Side-chain swaps in a nanobody against an HTH cro/C1-type domain-containing protein

A serine near the end of a helix was the most distinctive residue of this site, small yet met by both CDR1 and CDR3 of the starting nanobody. It belonged to the target, an HTH cro/C1-type domain-containing protein. All structures and binding effects described here were computed, and none was measured.

Target sequence: MVRVPLTAEELERGQRLGELLRSARGDMSMVTVAFDAGISVETLRKIETGRIATPAFFTIAAVARVLDLSLDDVAAVVTFGPVSTS

Starting nanobody: EVQLVESGGGLVQPGGSLRLSCAASGFLVLFVKMSWVRQAPGKGLEWIGRIGIFGEIIYNPSLESLVTISRDNSKNTLYLQMNSLRAEDTATYYCARAANRATDPGNIADFVVWGQGTTVTVSS

Structure prediction before any mutation:
Amino acid sequence: MVRVPLTAEELERGQRLGELLRSARGDMSMVTVAFDAGISVETLRKIETGRIATPAFFTIAAVARVLDLSLDDVAAVVTFGPVSTS
Amino acid sequence: EVQLVESGGGLVQPGGSLRLSCAASGFLVLFVKMSWVRQAPGKGLEWIGRIGIFGEIIYNPSLESLVTISRDNSKNTLYLQMNSLRAEDTATYYCARAANRATDPGNIADFVVWGQGTTVTVSS
């Protein structure tokens, strides 16, 4: 089986997504968030750590809903990154 | 563990300047809405301003000319620069993280993580 490696840009976007979701989760239980989003804890962990860099849209939407995140904010962070003002 | 720790407070003479710091752990400040709030002795909480995930800053209009909010993402730290300080600026200054869904930047009831505060005293 031939696997197509992710580009550097795809890996960076996955890392930003994971960091956003982890920060939004804060002290909430990973088990509870994964359960409410309809995914395994292992899947959520891989997303948060960037191991799954391109999760399915419905997976992202489910996690964002559980975390009370705006999908517009998710899309902007993934596409453009957060903006520093310092 | 989610935590905010303010520092940089102290005694300052009228007309002076001071920069307060708010160090965060357990989350990245660049991915959340962060605010500064103050409480003068014997008074209620007064919202100062908010910085959002896109770097947009919204100030309390009554304080906008006196303060500047910034953040340093590499240090995971939020700053409040204050200039031309007066006795009325004597207060305990807090940083706070707003709930993910918070829309009204001045609604203090939406603030879900608070630091311990750092005290600024403006006195000759």

Residues were numbered sequentially along each chain, without an antibody numbering scheme. That serine, S23, shared a helix with the target's R16, E19, L20 and A24. Another helix supplied D73, A76, V77 and F80, flanked by loops bearing D68, L69 and P82. Each round altered the parent sequence, meaning the best design up to that point, and swaps were carried forward only if they improved on it.

1. Engineered into the starting nanobody, the CDR1 swap F31Y was predicted to tighten binding greatly. The phenylalanine had rested against the target's E19, L20, V77 and P82. Tyrosine kept all of this packing and added a hydrogen bond to E19. Its hydroxyl probably explained the gain, giving an acidic neighbour a partner while the ring still covered the nonpolar surface. Y31 was carried forward.

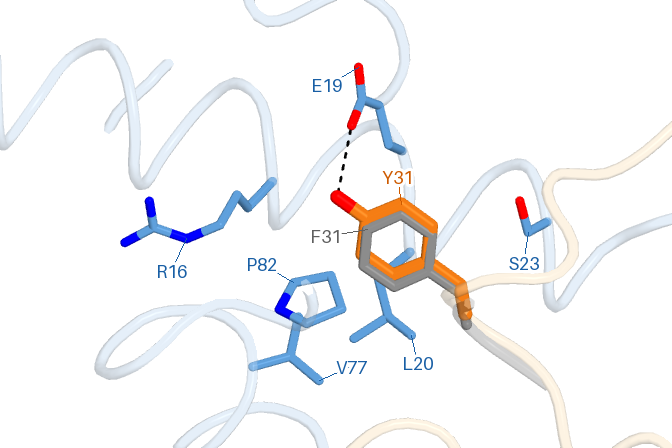
F31Y among target R16, E19, L20, S23, V77 and P82, with the old side chain gray, the new one orange and target residues blue. These views use one predicted model apiece and draw its polar contacts as dashes; a bond that most other predictions lack is treated as absent in the text.

2. With L30P+F54L, the binder's predicted hold on the target tightened. In CDR1, proline lay against target P82 as leucine had. In CDR2, position 54 kept target A76 but exchanged D73 for F80, a more natural partner for a hydrocarbon side chain. The binder's K33 also gained a salt bridge to D73, perhaps because the ring had made room. Both swaps entered the parent sequence, although this round could not divide the credit.

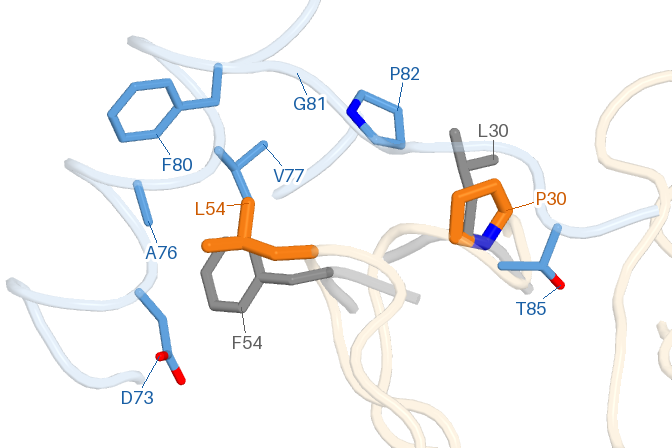
L30P+F54L beside target D73, A76, F80 and P82.

3. Against the parent sequence, K33H+R97N lost heavily on predicted binding. K33 in CDR1 had paired with target D73, and R97 in CDR3 had hydrogen-bonded to the backbone of target S23. Neither replacement kept a stable contact, plausibly for lack of reach and positive charge. New contacts from binder V32 to target S23 and from binder R101 to the backbone of target L69 did not compensate.

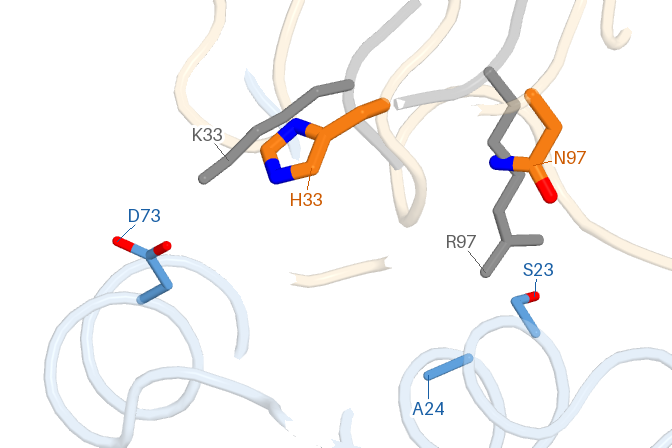
K33H+R97N with target S23, A24 and D73.

4. Built into the parent sequence, I58E+N100G loosened modelled binding sharply. N100 in CDR3 had hydrogen-bonded to the target backbone at A24 and L67 while nestling against A24 and L69. Glycine, with no side chain, only grazed target D68. Position 58 in CDR2 made no lasting contact in either form, so the missing amide was the likelier cause, though it was not tested alone.

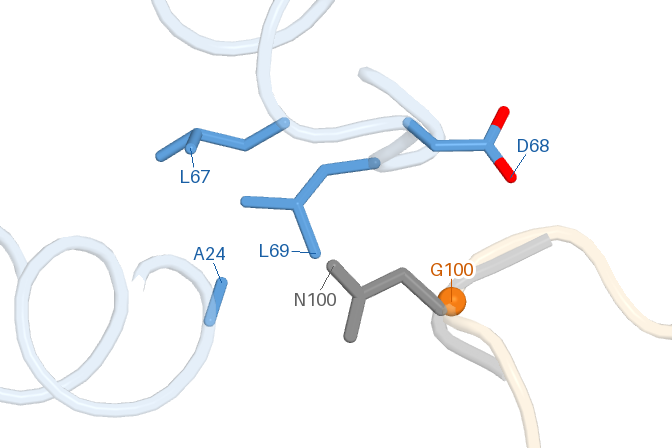
N100G with target A24, L67, D68 and L69.

5. With Y31I, the binder's grip was predicted to become far weaker. Tyrosine had spanned the target's E19, L20, V77 and P82 and hydrogen-bonded to E19, whereas the variant could not be placed reliably on the target. Isoleucine is hydrophobic too, but it branches near the backbone and probably could not stand in for a long, flat ring with a polar tip.

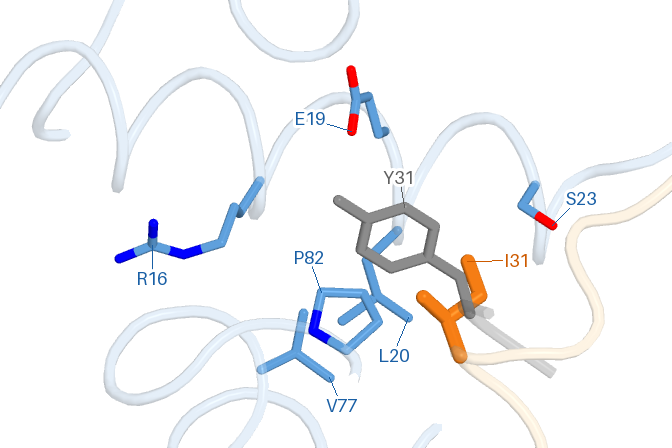
Y31I amid target E19, L20, V77 and P82.

6. Compared with the parent sequence, L28N was expected to lose on binding. This CDR1 position kept its hydrogen bond to target S23, which used the binder's backbone and so needed no particular side chain. What disappeared was the packing against target E19. Glutamate has a nonpolar stem beneath its charge, and leucine presumably covered it better than asparagine could.

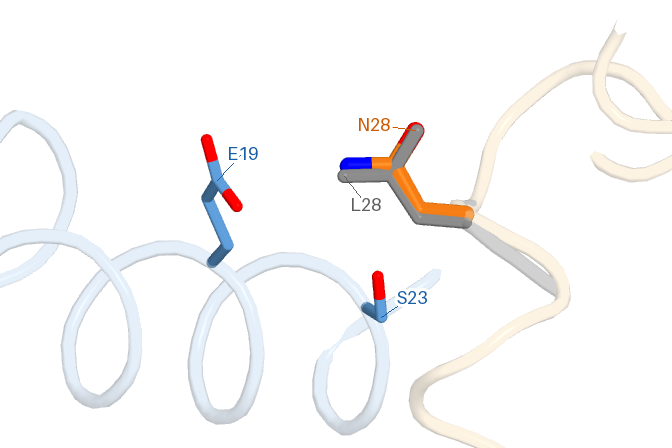
L28N next to target E19 and S23.

7. Introduced together, F27L+N100R greatly weakened computed binding. In the parent sequence, F27 in CDR1 leaned on target S23, and N100 bonded to the target backbone at A24 and L67. The variant had no trustworthy binding pose, so its contacts could not be read. Arginine may have been too long for the place asparagine occupied, but the lost ring could also have contributed.

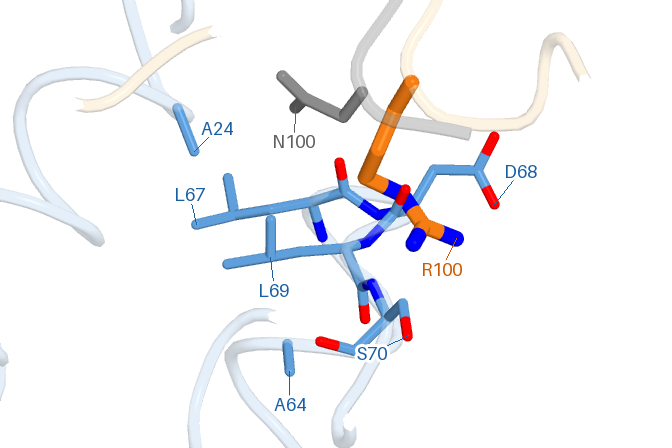
N100R near target A24, L67, D68 and L69, with the variant laid onto the earlier design's pose.

8. With L54F, the modelled hold on the target loosened. This reversed one swap from round 2 while leaving P30 in place. Leucine had touched both A76 and F80 of the target, but the restored phenylalanine touched only A76. The comparison isolated a benefit of L54 and suggested that fit mattered more than size on this helix.

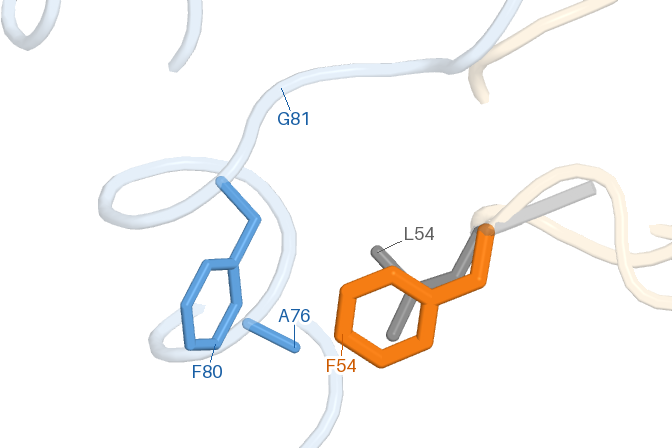
L54F beside target A76, F80 and G81.

9. Against the parent sequence, Y31L+V32N was predicted to lose by a wide margin. The pair removed the tyrosine that bonded to target E19 and a neighbouring CDR1 valine that just brushed target S23. No dependable arrangement emerged for the variant. Loss of the ring was a plausible cause in light of round 5, although the effect of V32N could not be separated.

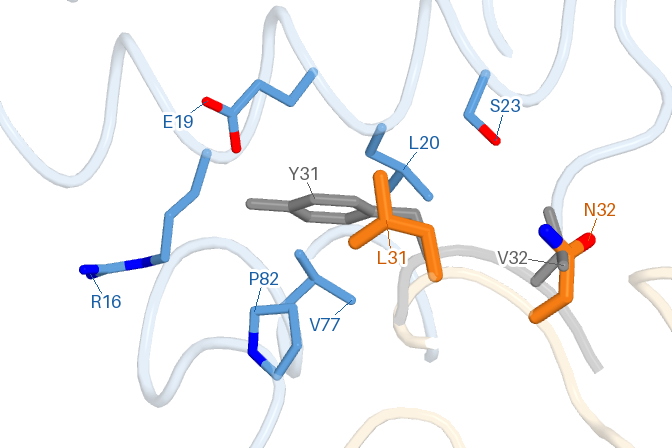
Y31L+V32N with target E19, L20, S23, V77 and P82.

10. Engineered into the parent sequence, I108L left predicted binding about the same. Neither side chain at this CDR3 position made a persistent contact with the target, so exchanging one hydrophobic isomer for the other presumably changed little at the interface. The parent sequence kept I108.

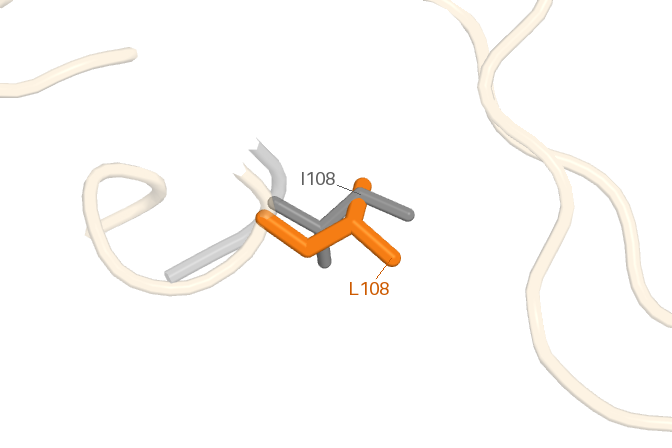
I108L, with no target residue near enough to be drawn.

11. With F27H+Y31T, the computed hold slackened severely. F27 had covered target S23, and Y31 had lain across the patch around target L20 and V77. Histidine offered a more polar ring at the first position and threonine a much shorter side chain at the second. Both may have reduced CDR1 packing, but the variant's placement was too uncertain to show this.

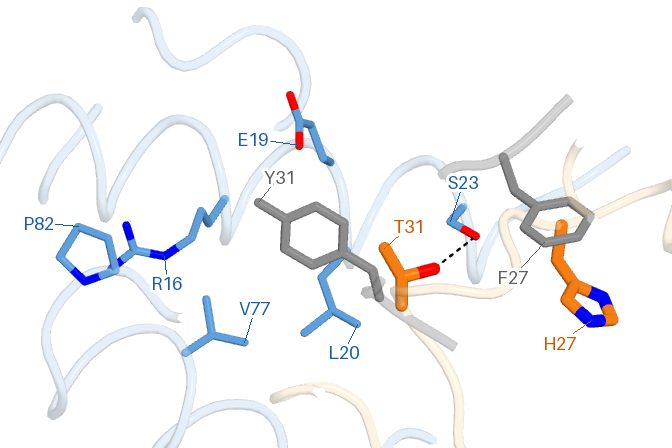
F27H+Y31T among target E19, L20, S23, V77 and P82.

12. Set against the parent sequence, V32I+F111L won on predicted binding. Valine had only skimmed target S23, whereas isoleucine, larger by one carbon, settled against it. Position 111 in CDR3 had no stable target contact before or after. Filling a small gap beside the serine was the simplest explanation, though an indirect effect of L111 remained possible. Both swaps joined the parent sequence.

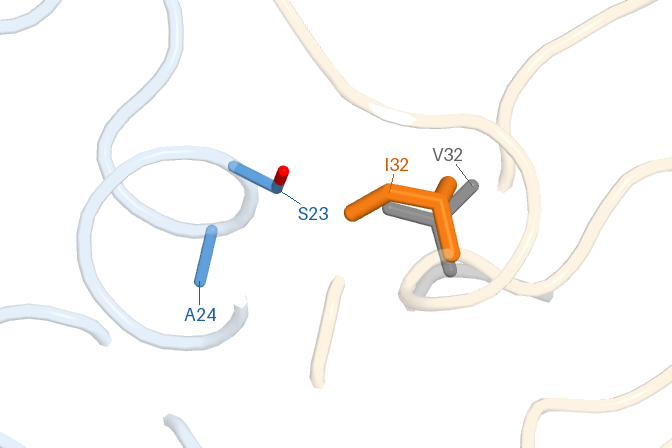
V32I beside target S23 and A24.

13. Placed in this new parent sequence, L54I+N100R was predicted to loosen binding greatly. Isoleucine gave up leucine's packing on target A76 and F80 for glancing contacts with A76 and V83. Arginine lay against target D68 but lacked asparagine's bonds to the A24 and L67 backbone. The disturbance seemed to spread, since binder K33 lost its salt bridge to target D73 and binder Y31 lost a contact it had by then made with target R16.

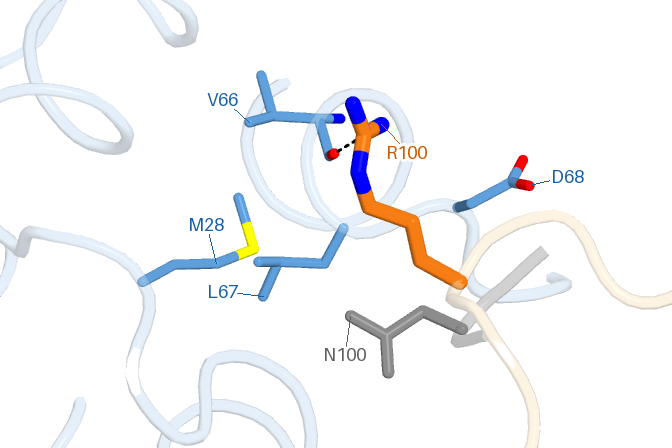
N100R near target M28, V66, L67 and D68, with the old binder laid onto the new pose.

14. With I53V+R97G, the expected hold became much looser. In CDR2, I53 had rested on target D73 and V77, while valine met V77 and P82 and formed a backbone-to-backbone hydrogen bond with target V83. Glycine lost the bonds that R97 made to the target backbone at S23 and A24, and binder L54 slipped off target A76. The missing arginine probably outweighed the new contacts, though neither swap was isolated.

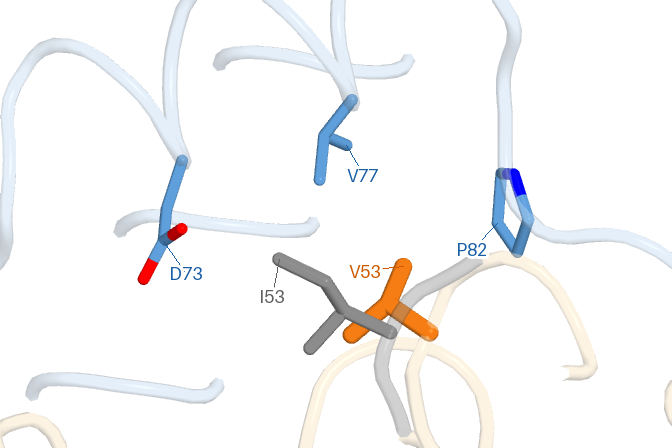
I53V with target D73, V77 and P82.

15. Against the parent sequence, F27L+I32S fell far behind on modelled binding. Both original side chains had pressed on target S23, but leucine made no steady contact and serine scarcely reached it. Binder L28, Y31 and L54 also lost their respective contacts with target E19, R16 and F80, while the binder's S70 picked up target T85. Shrinking both residues around S23 may have let the whole nanobody shift.

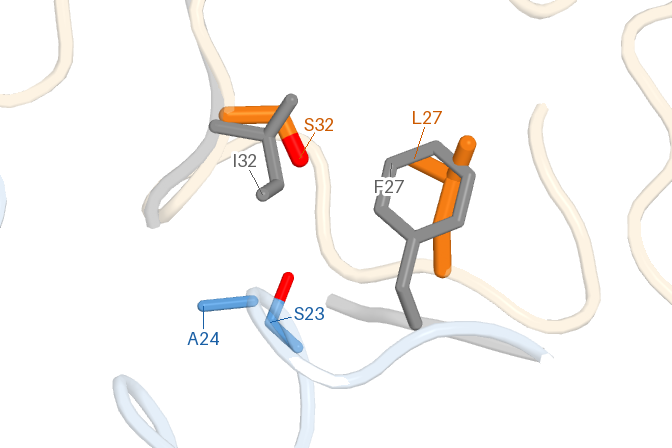
F27L+I32S around target S23 and A24.

16. Built into the parent sequence, A98D+V112A weakened predicted binding. Neither CDR3 position engaged the target steadily in either design, so the contacts did not explain the result. An added charge or reduced internal packing might have altered the shape of the loop.

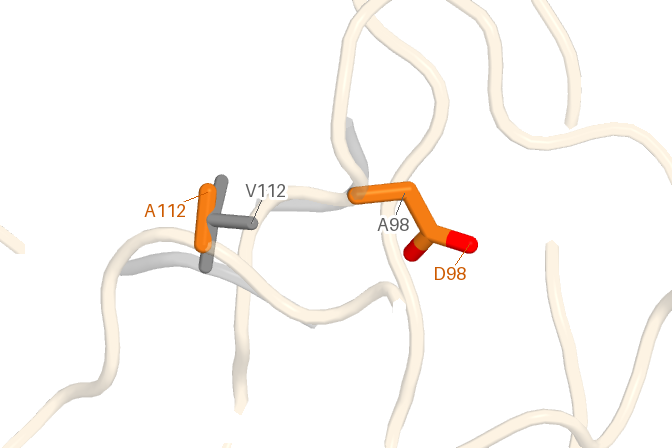
A98D+V112A, with no target residue within drawing distance.

17. With G26Q+R97D, the binder's hold was computed to loosen drastically. The binder's G26, in CDR1, had made only faint contact with target R22, while R97 had bonded to the target backbone at S23 and A24. The variant could not be positioned with confidence. Backbone carbonyls near a helix end favor hydrogen-bond donors and positive charge, so aspartate was probably a poor match, although glutamine may have added to the loss.

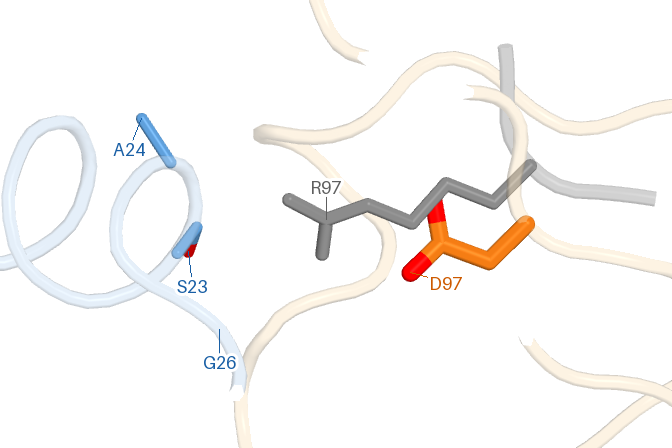
R97D near target S23, A24 and G26.

18. Compared with the parent sequence, R97L lost heavily on predicted binding. Leucine's side chain could not replace the hydrogen bonds to target S23 and A24, and it found no other lasting contact. Binder Y31, K33 and L54 also parted from target R16, D73 and F80, respectively. This single swap showed that R97 mattered in its own right, perhaps by steadying the pose on which distant contacts relied.

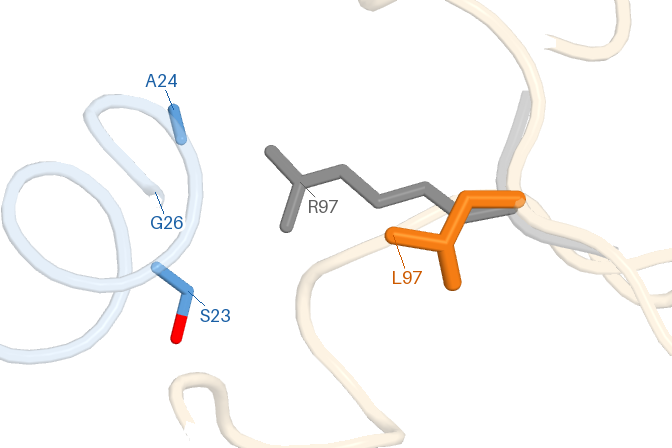
R97L near target S23, A24 and G26.

19. Engineered into the parent sequence, Y31V was predicted to loosen binding greatly. Tyrosine had contacted the target's R16, E19, L20, V77 and P82 and hydrogen-bonded to E19, but valine retained only L20. It was apparently too short to span the patch, in keeping with the poor showing of every variant that lacked a ring here.

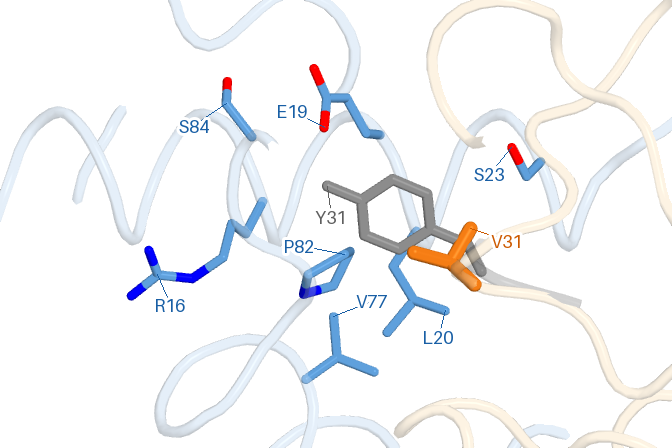
Y31V among target R16, E19, L20, V77 and P82.

The best design overall was the one from round 12, carrying L30P+F31Y+V32I+F54L+F111L. It was predicted to bind far better than the starting nanobody, and its interface was modelled with confidence.

Final nanobody: EVQLVESGGGLVQPGGSLRLSCAASGFLVPYIKMSWVRQAPGKGLEWIGRIGILGEIIYNPSLESLVTISRDNSKNTLYLQMNSLRAEDTATYYCARAANRATDPGNIADLVVWGQGTTVTVSS

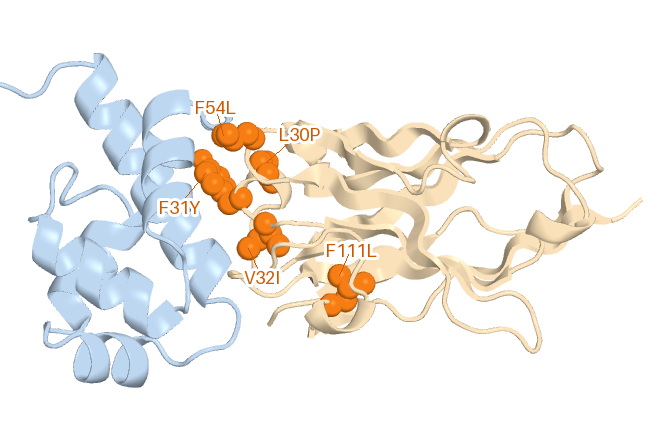
The whole final complex, with the target pale blue, the binder pale orange and side chains that differ from the start as orange spheres.

Taken together, the predictions favored a tyrosine at binder position 31, with its ring across target L20, V77 and P82 and a hydrogen bond to E19. Around target S23 and the stem of E19, they favored substantial hydrophobic side chains, supplied by binder F27, L28 and I32. On the other helix, leucine at position 54 suited target A76 and F80 better than phenylalanine did, with binder I53 and P30 packing nearby.

The preferred polar contacts came from arginine at 97 and asparagine at 100, both able to donate hydrogen bonds to the target backbone. Binder K33 and R101 paired with the target's acidic D73 and D68. Single swaps supported the choices at 28, 31, 54 and 97, whereas the others rested on paired swaps or, for R101, on contacts alone. The changes to avoid, as far as the predictions went, were removing the ring at 31, making the side chains around target S23 smaller or more polar, and replacing R97, N100 or K33 with residues whose length or chemistry no longer matched their partners.